# Mutating a minibinder against a CENP-V/GFA domain-containing protein

Target, from Sphingomonadales: MKRNGSCHCGAVQFTAKFPDERLVPSRCNCSICAMKGSAGVYVPLEALEVTRGRDELACYSFNTGAAKHHFCPTCDIHLFHQARSDPDKYAINAATLEGVHPYESFPEVPVFDGRRHVNDYGERRLAGCGSRPRRARSGPTG

Starting binder, 72 residues: GKDAIKKEIEELRKDYEVLSIQIIEGEYNYYAMVNLKKDGKNYYALLILPKDDSTGEDLTVQLTKIPAKQNQ

Modelled complex:
């Protein structure tokens, strides 16, 4: 399933190929993911192609540079990133995909425990899950 | 309902050593985080089962290889 994505202003556009029509979103409670507030969907690196604005696309990385966060510097929208936990995939900000509205499209989303990073502990845990609608979930200590 | 999760974990045991299982019940889904080992490498599987799926046909399984320990 090929999907089109863009930032808010349209300066950066991309396509991504998904294995099927159902998207599998997740969130992470580590500081940078919590600050971005995005629900992510994953594709292999080769499944994503920037079709417009590659030269304008900005990248933020920190520490060793293993995580690479790609955003539009014109409209500030985070588009996708390579995470330290899975460097062979992009996590795409699902809200940048055409026809995807995370608060409406995803009734519930699992939250990875990024405060206990998988690379540091050798195992992955969930911090919980968040439902749309009735009551916003607080952060991990809510 | 959770029988599909248990069945999938038993399928994973055929190829992997199961290191831990975490189960979370959400409002709409059951979730299982399963940590695995095979040939000295670590993996995790995220299983997502909608609560209204009595047959398990919509069970999602995402298997991910955990990178070898990298200092960070």

The site includes target residues P107 to F112 and E123 to S131, along with R22, V24 and D86. Binder strands 1 to 3 and a loop contact the first two stretches, while strand 4 touches V24 and D86.

All structures and binding effects here are computed, not measured. Each candidate mutates the parent sequence, meaning the best binder so far.

## Candidate 1

Problem: Is L46->M + T64->A predicted to bind more tightly or more loosely than the parent sequence?

Solution: Neither; about as well. In strand 3, M46 keeps leucine's contact with target F112 and trades L126 for P110, plausibly an even hydrophobic exchange. A64 only grazes target D86, which threonine rested against.

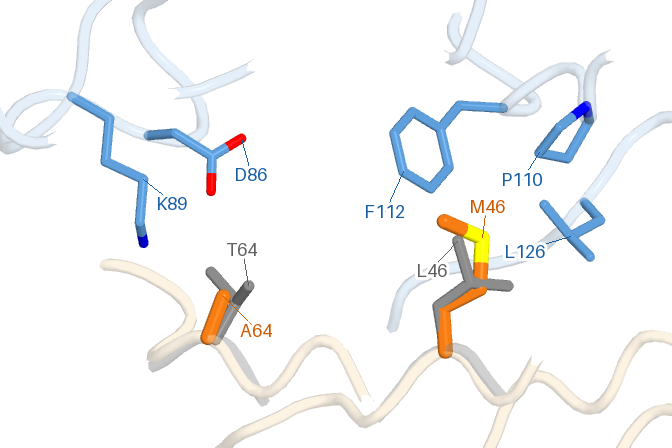
L46->M + T64->A near target D86, P110, F112 and L126, with old side chains gray, new ones orange and target residues blue. Each close-up shows one of several predicted models, with close polar atoms joined by dashes; only those that persist from model to model count as bonds in the text.

## Candidate 2

Problem: Would ordering K2->L + L19->A give a better predicted binder?

Solution: No, an equivalent one. Neither position, in helix 1 or strand 1, makes lasting target contact before or after.

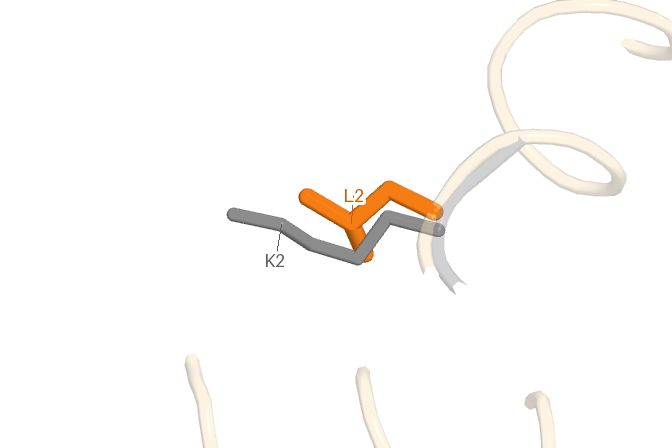
K2->L, with no target residue near enough to draw.

## Candidate 3

Problem: Indicate whether N29->T + I48->L raises, lowers or preserves predicted binding.

Solution: It lowers it. In strand 2, T29 keeps the backbone hydrogen bond to target E108 but loses asparagine's side-chain bond, with no new packing there. L48 settles against target V24, which isoleucine only brushed. Either mutation could be responsible.

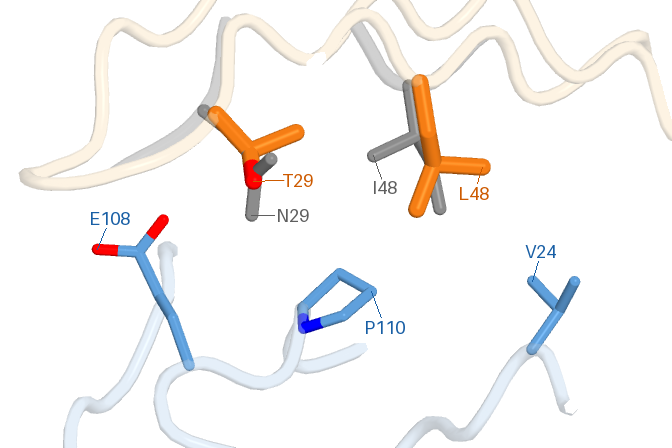
N29->T + I48->L near target V24, E108 and P110.

## Candidate 4

Problem: Is E17->K + E27->D a predicted upgrade?

Solution: No, a sideways move. Position 17 stays off the interface. Loop residue D27 sits near the like charge of target E108 but keeps the hydrogen bonds to E108 and S131.

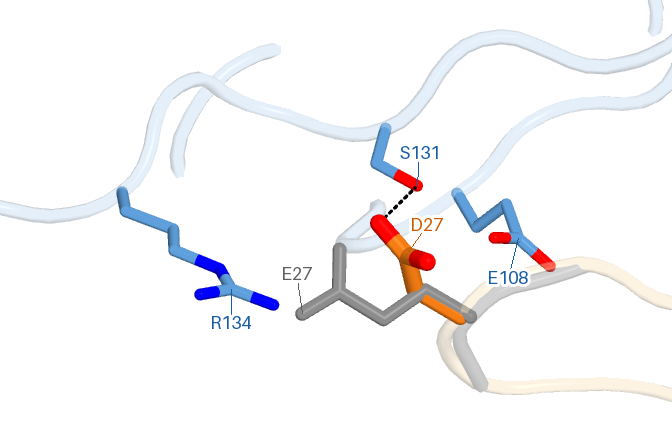
E27->D near target E108, S131 and R134.

## Candidate 5

Problem: What happens to predicted binding with Q22->H + Q62->S?

Solution: It weakens. In strand 1, Q22 packs against target L126 and hydrogen-bonds to its backbone; histidine gives up both and touches R125. The short S62 nearly loses target V24. Both glutamines may matter for their reach.

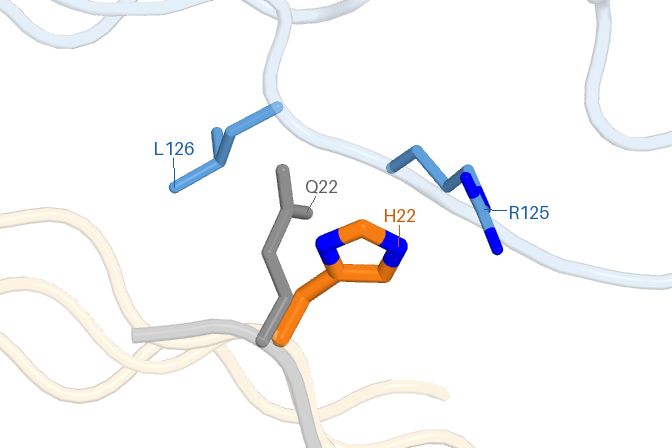
Q22->H near target R125 and L126.

## Candidate 6

Problem: Should E27->D + L46->A bind more tightly or more loosely?

Solution: More loosely, by prediction. Alanine loses leucine's contacts with target F112 and L126. Since D27 is tolerated in candidate 4, and M46 in candidate 1, the likely cause is missing hydrophobic bulk at 46.

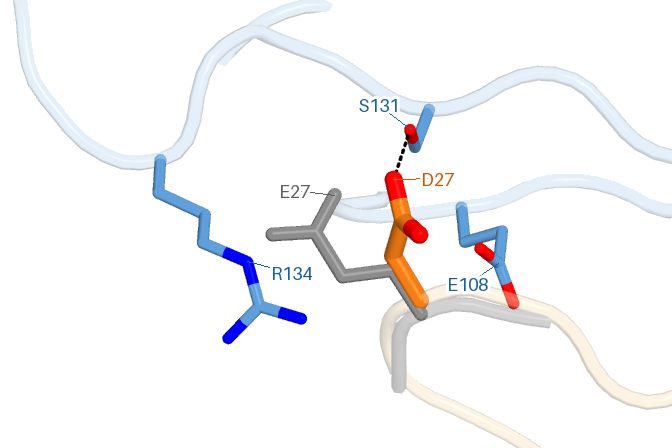
E27->D beside target E108, S131 and R134.

## Candidate 7

Problem: Is Y44->E + Q72->D expected to give a better binder?

Solution: No, a worse one. In strand 3, Y44 lies against target F112 and R124. Glutamate gains a salt bridge to R124 but leaves F112, and binder D58 loses its bridge to target R22. Position 72 makes no steady contact, suggesting that an acid replaces the ring poorly.

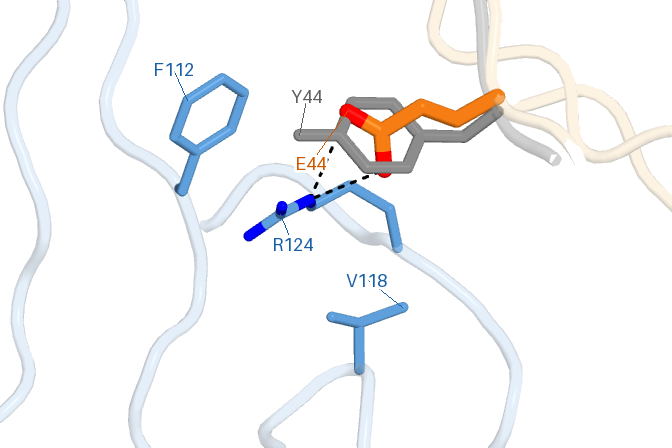
Y44->E near target F112, V118 and R124.

## Candidate 8

Problem: Does S54->E + L63->I raise, lower or preserve computed binding?

Solution: It preserves it. Loop position 54 stays clear of the target, and position 63 loses only a glancing contact with target K89.

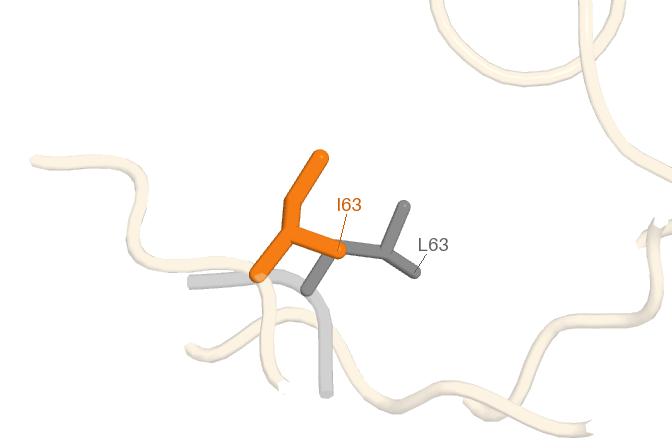
L63->I, with no target residue in drawing range.

## Candidate 9

Problem: Is I24->L + E27->D + T64->N an upgrade in predicted binding?

Solution: No, it comes out level. Binder L24 keeps target L126 and G128 and adds C129, while D27 behaves as before. N64 exchanges packing against target D86 for a hydrogen bond to K89.

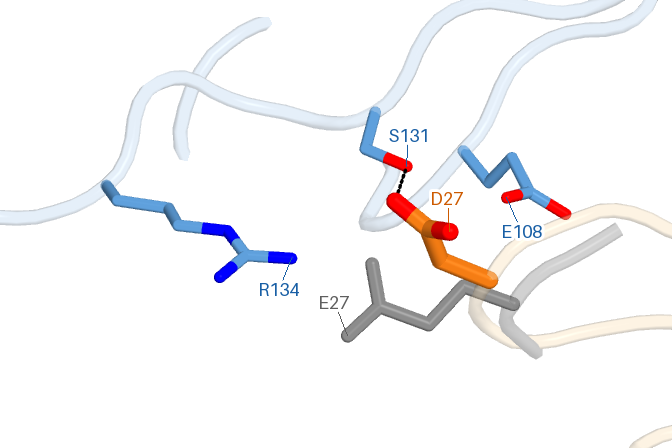
E27->D with target E108, S131 and R134.

## Candidate 10

Problem: What is expected to happen to binding with N29->K + Y44->D + N71->Q?

Solution: It gets weaker. K29 retains only the backbone bond to target E108, forming no salt bridge. D44, like E44, bridges to target R124 but abandons F112. Position 71 stays off the interface. Both 29 and 44 echo earlier setbacks, so either may contribute.

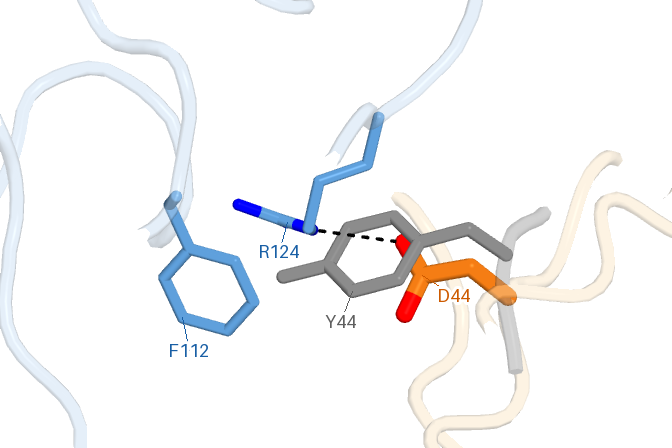
Y44->D near target F112 and R124.

## Candidate 11

Problem: Is N29->Y + T60->I modelled to bind more tightly or more loosely?

Solution: More tightly, and it becomes the parent sequence. Y29 keeps the backbone bond to target E108 and replaces the side-chain bond with packing. In strand 4, I60 covers target R22 as well as V24, though binder D58 loses its salt bridge to R22. Added nonpolar contact may explain the gain, but neither mutation is tested alone.

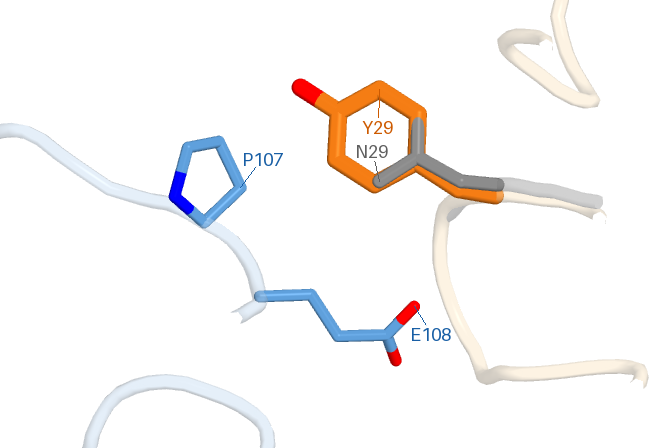
N29->Y near target P107 and E108.

## Candidate 12

Problem: Would Y29->W + Y31->M + M33->L give a better predicted binder?

Solution: No, a far worse one. Along strand 2, M31 keeps tyrosine's packing partners but loses its hydrogen bond to target E108. W29 adds target P107 and L33 adds R125, while binder L46 loses F112. The missing hydroxyl or altered fit could explain the drop.

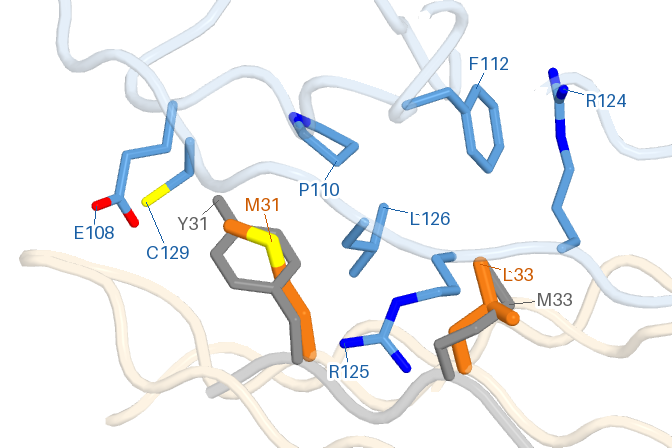
Y31->M + M33->L near target E108, P110, F112, R124, L126 and C129.

## Candidate 13

Problem: Indicate whether S20->N + D58->Q + K69->F raises, lowers or preserves predicted binding.

Solution: It preserves it. N20 hydrogen-bonds to target E123, which serine only grazes in this parent sequence. Q58 keeps its backbone bond to target R22, which needs no particular side chain. F69 loses faint contacts with target N119 and D120.

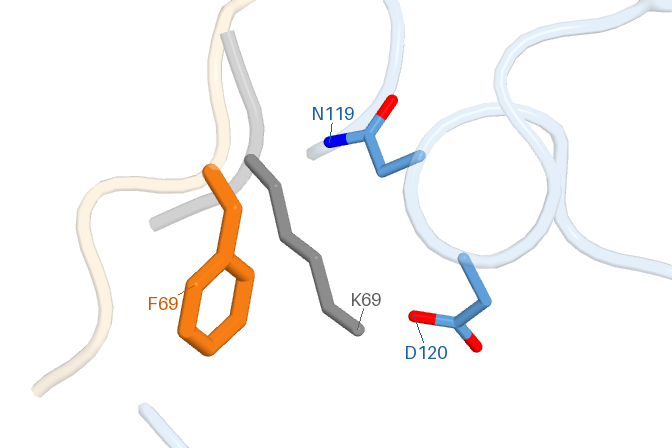
K69->F near target N119 and D120.

## Candidate 14

Problem: Is I24->P + Y29->F + D58->Y a computed upgrade?

Solution: No, a large downgrade. P24 still touches target L126, F29 keeps E108 and adds P107, and Y58 swaps the backbone bond to target R22 for packing. These contacts hardly explain so large a loss. Proline, lacking a backbone NH, may disturb strand 1.

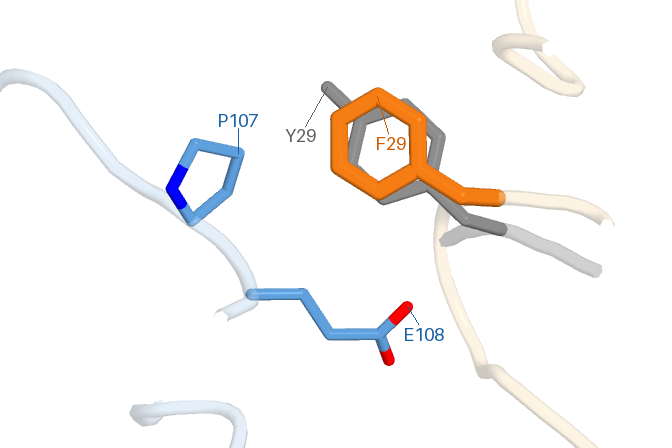
Y29->F near target P107 and E108.

## Candidate 15

Problem: What happens to modelled binding with E27->R + N42->L + P67->D?

Solution: It improves, and all three carry forward. R27 keeps the backbone bond to target E108 and trades the S131 hydrogen bond for packing against S131 and R134, despite the latter's like charge. L42 rests on target G122, which asparagine only skimmed. D67 leaves target S85 and P87, and binder Y44 loses F112. New packing may outweigh these losses, though no single mutation can be credited.

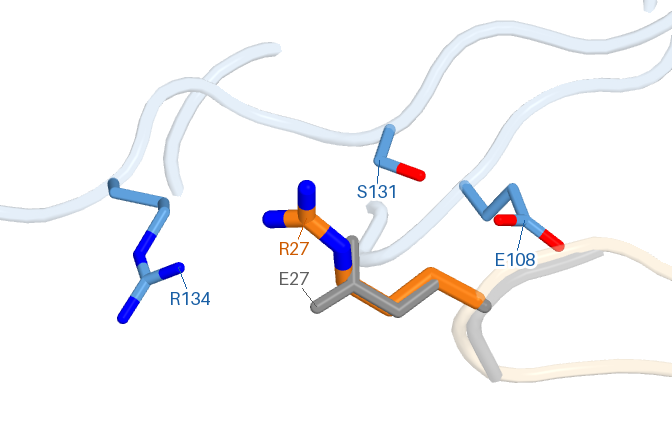
E27->R near target E108, S131 and R134.

## Candidate 16

Problem: Is A4->P + T64->N + A68->P predicted to bind more tightly or more loosely?

Solution: Neither, so the parent sequence stays. N64 again hydrogen-bonds to target K89, where threonine makes only faint contact, and binder R27 slips off R134. Position 4 remains off the interface, and 68 still just brushes target N119.

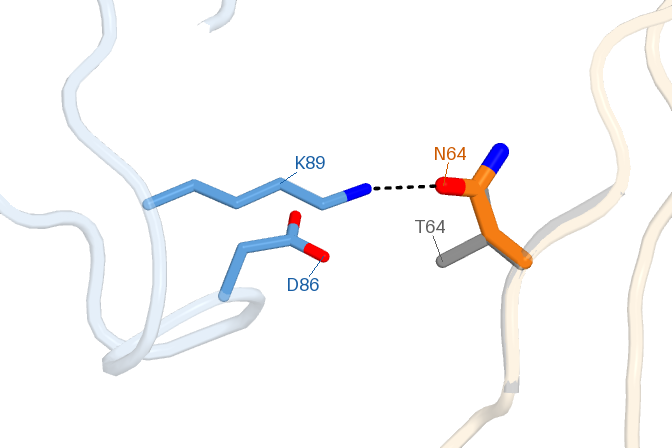
T64->N near target D86 and K89.

## What the target wants

The best design comes from candidate 15 and carries E27->R + N29->Y + N42->L + T60->I + P67->D. It is predicted to bind better than the start, with a confidently modelled interface.

Final sequence: GKDAIKKEIEELRKDYEVLSIQIIEGRYYYYAMVNLKKDGKLYYALLILPKDDSTGEDLIVQLTKIDAKQNQ

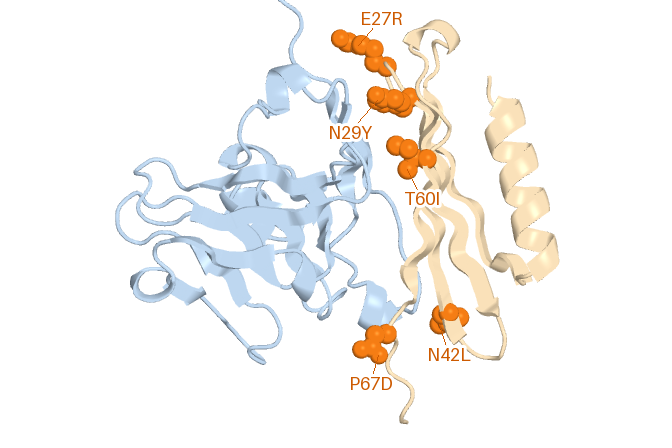
The final complex, with the target pale blue, the binder pale orange and side chains that differ from the start as orange spheres.

The predictions favor a binder that grips target E108 through the backbone of positions 27 to 29 and the hydroxyl of Y31. They also favor covering target F112 and L126 with hydrophobic side chains: M33, and leucine or methionine at 46. Binder Q22 and N35 hydrogen-bond to the target backbone at L126 and R124. Tyrosine at 44, glutamine at 62 and isoleucine or leucine at 24 are worth keeping.

Y29 with I60, and R27 with L42 and D67, are favored as groups. Position 64 is tolerant, and its added hydrogen bond brings no evident predicted gain.

The predictions argue against alanine at 46 and acids at 44, even with a salt bridge. Proline at 24 and replacing Y29, Y31 and M33 together also call for caution, although the individual culprits remain uncertain.